# A minibinder for a Kickxellaceae WW domain-containing protein

The target is a WW domain-containing protein from the fungal family Kickxellaceae, and the sequence used may be a single domain of it.

Target sequence: MGVSGDIEDAPVPAWKGIHQRAVDGGEQTYIDPATGYTVFTELSHRERGYCCGNACRHCPFEHDNVGKPDQLKQQARAAREARKQARKASKAEQLKTLGDDDSSSK

The site spanned a strand, a short helix, a cysteine-containing loop and a long helix rich in arginine and lysine. The 71-residue binder met it mainly through its first strand and second helix.

Starting binder: SVDAELMVYFEDGKYRIVVIVDDEEEVYTAKTLKEILKVFYEILEKYKNNEEAYEKIRYDVMMYIEALFLR

Every structure and binding outcome described here was computed, not measured. Each mutant carried several binder changes and was compared with the working design, the best one up to that point.

## The first strand and the target's long helix

The mutant Y9V, I20Q, Y64W was predicted to bind more weakly than the starting design. Valine at binder position 9 still touched target P69 and K73 but no longer reached L72. New contacts from Q20 to target R80 and from W64 to target C52 apparently did not compensate.

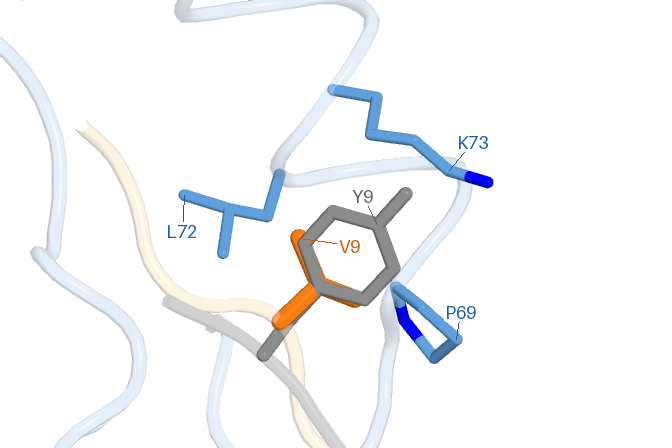
Y9V beside target P69, L72 and K73, with the old side chain gray, the new one orange and target residues blue. The close-ups each come from a single predicted structure, whose polar contacts are dashed; the text follows the consensus of the predictions, so the two can differ.

Together, D3W, V8Y and A67Q were expected to hurt. Tryptophan lay against target R80 and R83, but gave up the aspartate's salt bridges to R83 and R87. Binder E5 also lost its pairing with R83, so poorer charge matching may have outweighed the contacts added by Y8 and Q67.

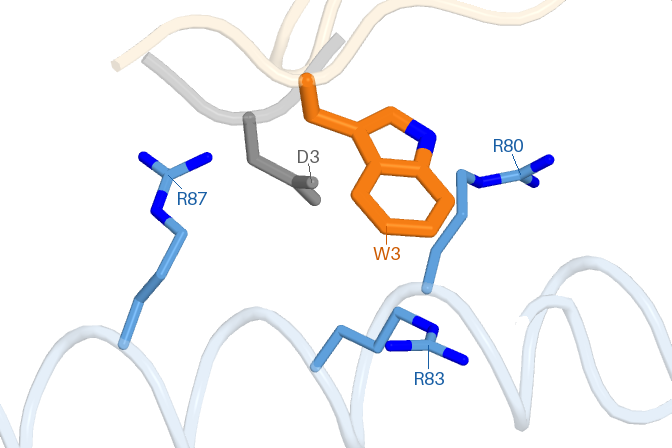
D3W with target R80, R83 and R87.

## The second helix and the surface from F40 to N54

V2A, E5R and M63K gave a large predicted loss, and the binder could not be placed reliably. E5 had paired with target R80 and R83, while M63 had rested against target F40, H45, R48 and C52. Both changes put positive charge near arginines, making repulsion a plausible cause.

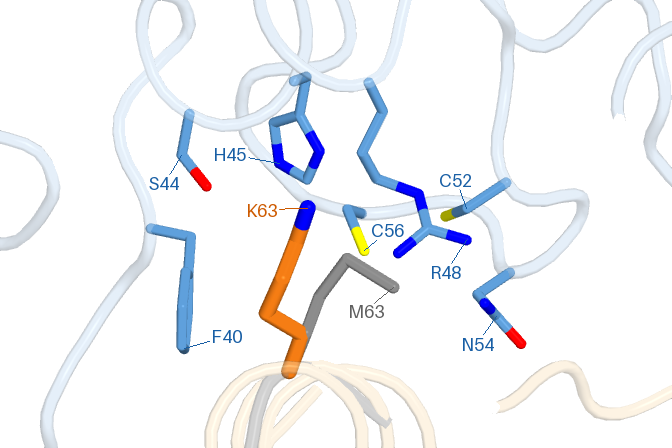
M63K, overlaid on the earlier pose, with target F40, H45, R48 and C52.

With M62L, Y64D and L70N, the binder was predicted to bind far more tightly, and this mutant became the working design. D64 traded the tyrosine's contact with target N54 for a salt bridge to R48, already paired with binder D60. L62 and N70 stayed against target F40 and Y37, respectively, and binder A67 and L68 gained contacts with the cysteine-containing loop. The added charge pair is a likely contributor, though it was not tested alone.

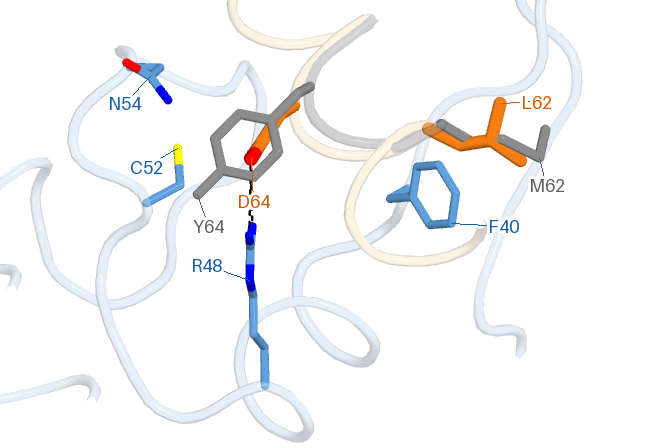
Y64D and M62L with target F40, R48 and N54.

D3Y, E11K and M63A were predicted to destabilize the complex severely, leaving its arrangement uncertain. They removed the acids that had paired with target R83, R87 and K73, and shortened the side chain that had covered F40, S44, H45 and R48. Any of these could have mattered.

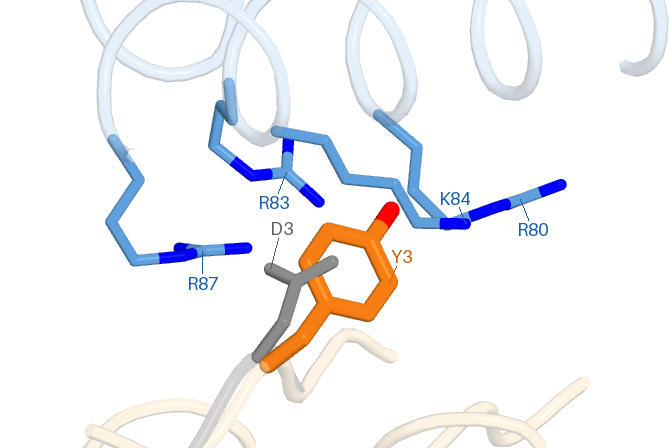
D3Y, overlaid on the earlier pose, with target R83, K84 and R87.

The combination Y59F, L62E, N70I was predicted to be harmful. Lacking a hydroxyl, F59 could not keep the hydrogen bond to target S44, and E62 put a charge against the nonpolar ring of target F40. I70 still touched target Y37, while binder D3 lost its salt bridge to R87.

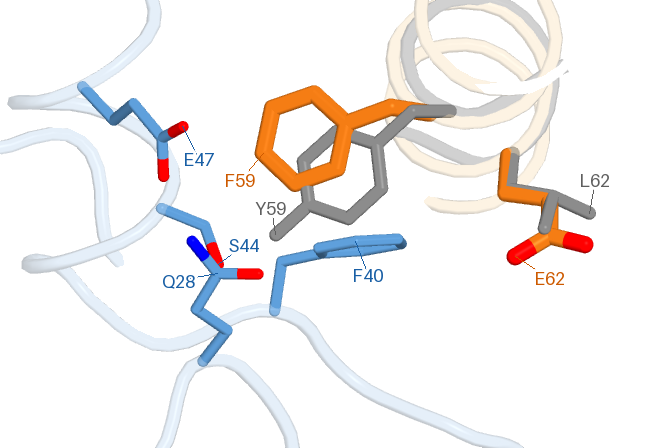
Y59F and L62E with target Q28, F40, S44 and E47.

E11K, Y59F and A67Q were expected to hurt badly, and no dependable complex emerged. The latter two changes had each appeared in mutants with milder losses. That cast suspicion on K11, which replaced the acidic partner of target K73 with a like charge.

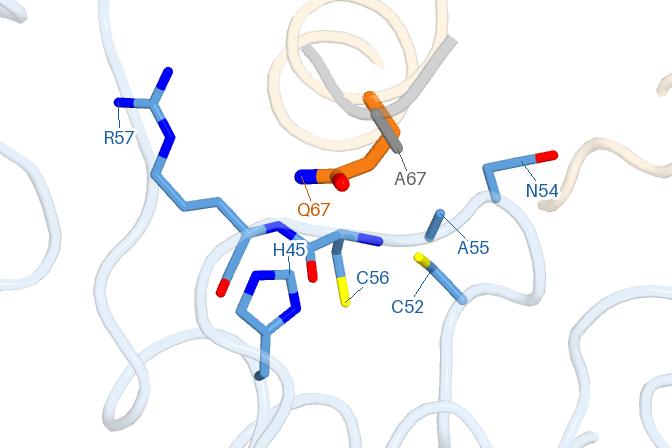
A67Q with target N54, A55 and C56.

## Both faces of the site

The mutant E5Q, Y59K, R71Q was predicted to bind more tightly and became the working design. K59 formed a salt bridge with target E47 and a hydrogen bond with Q28, while its aliphatic stem kept contact with F40. Q5 exchanged salt bridges to target R80 and R83 for a hydrogen bond to the A76 backbone, and Q71 lost the arginine's bond to the target N54 backbone. The new pairing with E47 may have outweighed those losses.

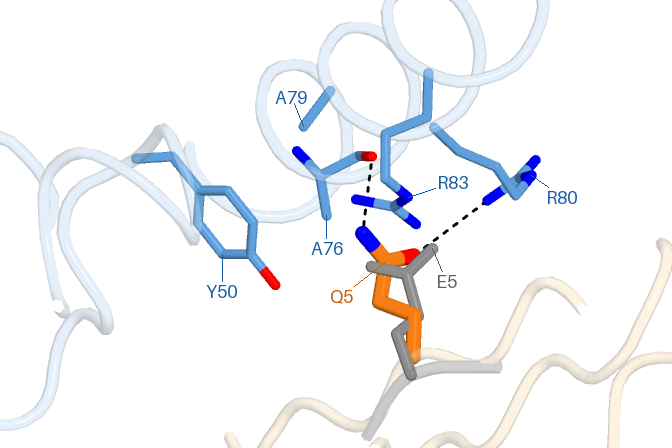
E5Q with target Y50, A76, R80 and R83.

M7I, E11Q and L37M were predicted to be harmless but brought no clear gain, so they were not kept. I7 extended its contacts to target Y50 and L72, whereas Q11 lost the salt bridge to K73 and the close approach to acidic target D70. These effects may have cancelled. Binder position 37 had no lasting contact with the target.

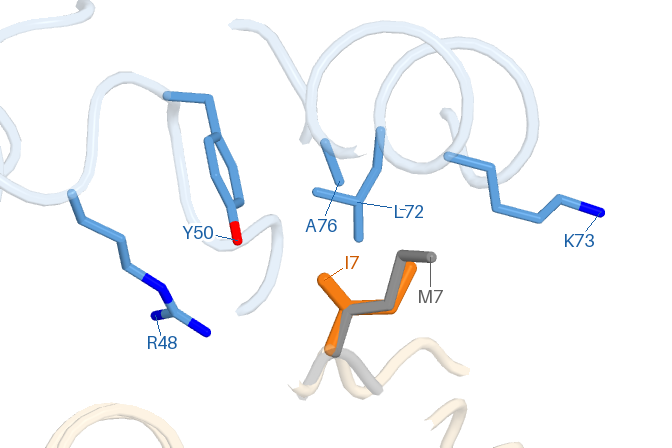
M7I with target Y50, L72, K73 and A76.

A large predicted loss followed Q5M, L62Y and D64W. Y62 stayed against target F40, but M5 only grazed A76, and W64 returned to N54 in place of the R48 salt bridge. Binder L6 and V8 also lost their backbone hydrogen bonds to the target, suggesting that the strand was less well seated.

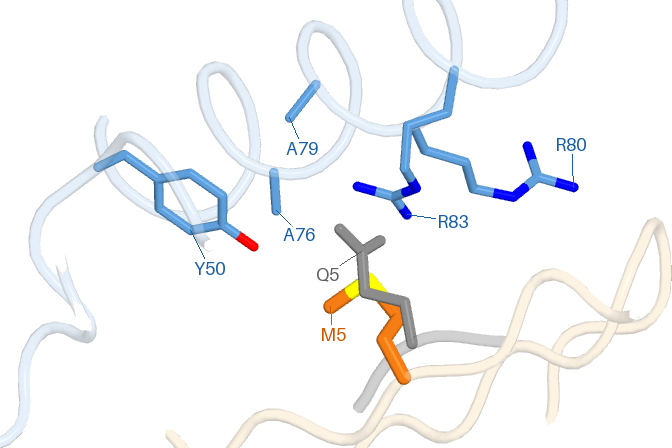
Q5M with target Y50, A76 and R80.

L6F, F10I and K59E were predicted to bind much more weakly. F6 added a backbone hydrogen bond to target Y50, and position 10 remained peripheral. E59, however, lost the contacts with target Q28 and F40 and faced E47 with a like charge, probably turning attraction into repulsion.

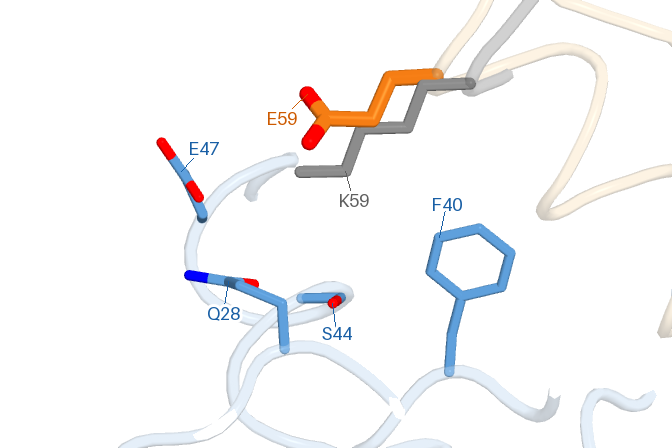
K59E with target Q28, F40 and E47.

Introducing E11M, E66M and L68A was predicted to be very harmful. M11 could not pair with target K73, M66 lost the hydrogen bond to the target F40 backbone, and A68 fell short of N54. Since the K73 pairing had been lost earlier without net harm, the helix changes seemed the likelier cause.

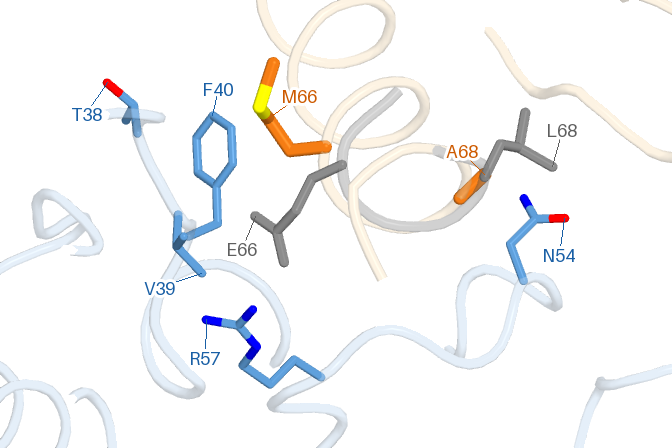
E66M and L68A with target V39, F40 and N54.

Q5E, F10W and M63Y were predicted to destabilize the complex greatly. E5 regained its salt bridges, W10 stayed peripheral, and Y63 reached target C52 and C56 and hydrogen-bonded to H45. Yet binder D60 lost target R48, and binder D23 lost R80. The bulky ring may have disturbed the fit around R48.

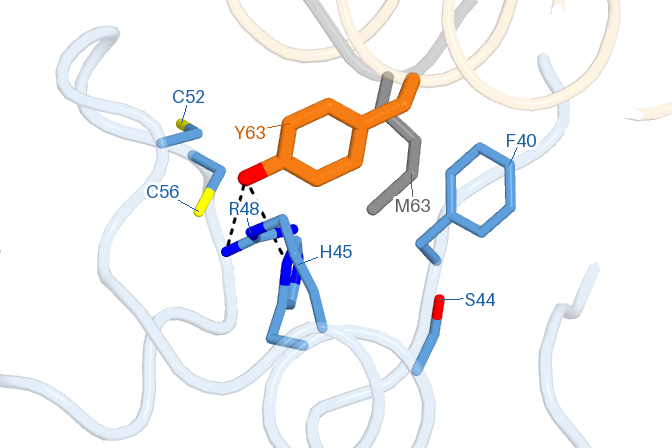
M63Y with target F40, H45, R48, C52 and C56.

## The strand edge and the surroundings of R48

The changes L6Y, E11D and N70I produced a predicted loss. The shorter D11 no longer paired with target K73, and I70 sat closer to target Y37. The backbone hydrogen bond at binder position 6 moved from target R48 to Y50, and that from V8 to N54 disappeared, hinting at a shifted strand.

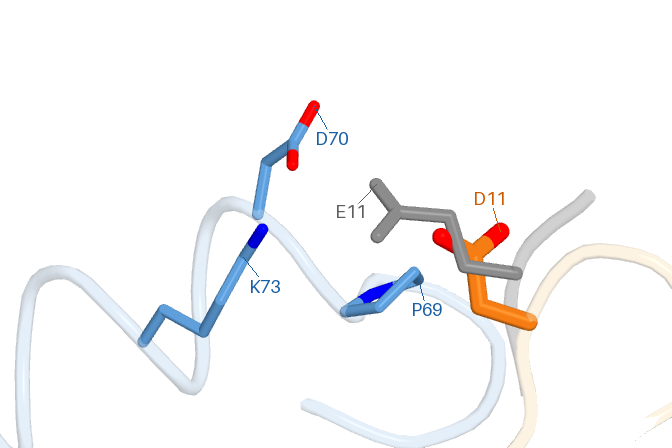
E11D with target P69, D70 and K73.

A4M, L6I and K59M were expected to hurt considerably. M4 gained a backbone hydrogen bond to target R83, but I6 lost the one to R48. M59 kept the nonpolar contact with target F40 without the bonds to Q28 and E47, consistent with a role for the lysine's charged tip.

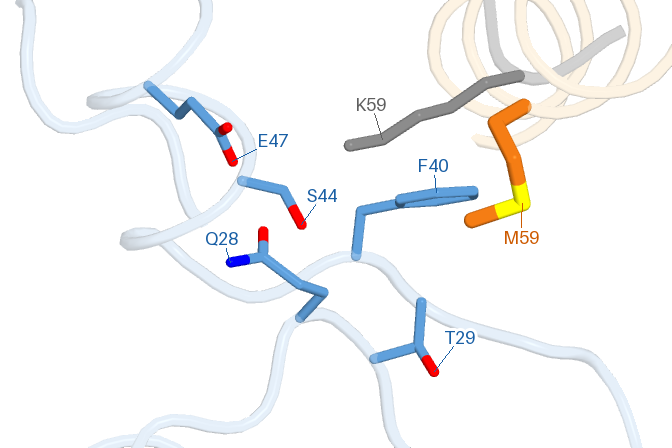
K59M with target Q28, F40 and E47.

The mutant Y9F, F10K, M63P was predicted to bind far more weakly, with no trustworthy placement. F9 retained the ring that had lain against target P69, L72 and K73, and F10 had hardly engaged the target. Proline was the likeliest problem, as it removed the methionine's contacts and tends to break helices.

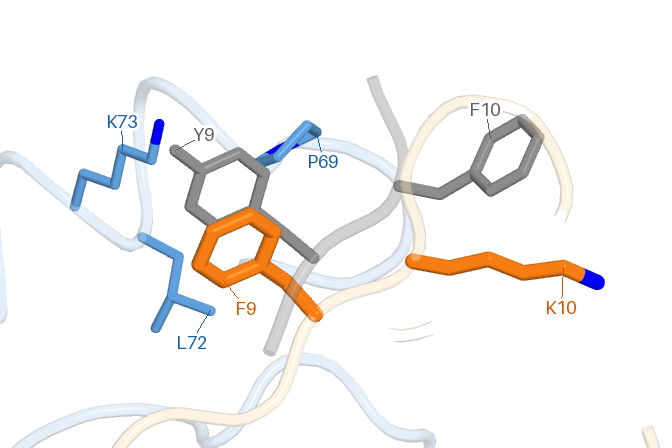
Y9F and F10K with target P69, L72 and K73.

For S1Q, Y9E and M63K, the predicted loss was again large and the binding mode unresolved. S1 had only brushed target R87. The other changes put charges where Y9 and M63 had supplied broad, largely nonpolar contact, which probably suited neither patch.

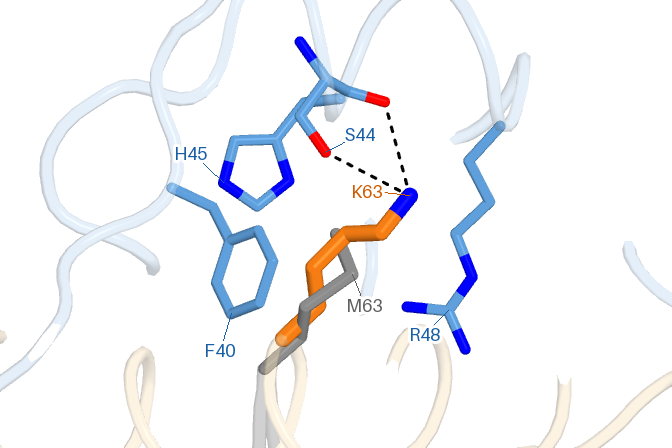
M63K, overlaid on the earlier pose, with target F40, S44, H45 and R48.

M7I, I36V and D64G were predicted to be strongly harmful. M7I had been tolerated before, and binder position 36 lay outside the interface. G64 lost the salt bridge to target R48, and binder D60 and M63 also lost contact with that arginine. This pointed to D64G, perhaps compounded by glycine's tendency to loosen helices.

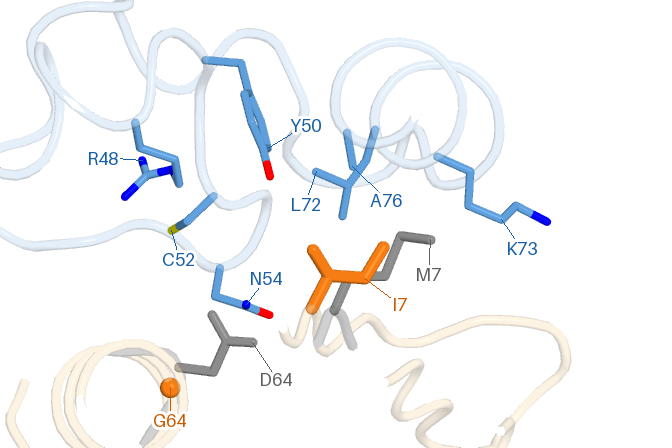
M7I and D64G with target R48, L72, K73 and A76.

## What this target wants

The best design carried E5Q, Y59K, M62L, Y64D, L70N and R71Q. It was predicted to bind far more tightly than the start, and its interface was modelled with confidence.

Final binder: SVDAQLMVYFEDGKYRIVVIVDDEEEVYTAKTLKEILKVFYEILEKYKNNEEAYEKIRKDVLMDIEALFNQ

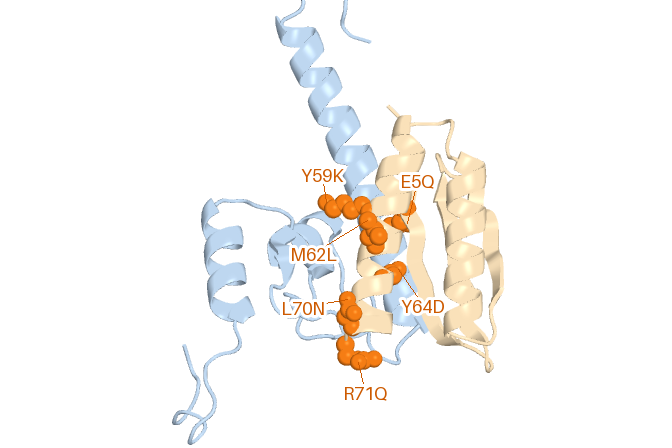
The final complex, with the target pale blue, the binder pale orange and side chains that differ from the start as orange spheres.

No change was tested alone, so individual preferences are inferred. On the binder's second helix, the predictions favored acids at 60 and 64 around target R48, and lysine at 59 facing E47 and Q28. They favored L62 and M63 against F40, E66 bonding to its backbone, and A67 and L68 beside N54.

On the first strand, they favored an acid at 3 for target R83 and R87, glutamine at 5 near A76, methionine or isoleucine at 7, and tyrosine at 9 against P69, L72 and K73. Position 11 appeared to accept glutamate or glutamine. The backbones of binder L6 and V8 bonded to target R48 and N54, while binder I20 and D23 engaged R80.

The predictions argued against replacing M63, removing the acid at 64, placing an acid at 59, or using positive side chains at 5 and 11. Bulkier residues often added contacts without a predicted gain, especially when charge pairs or backbone hydrogen bonds were lost.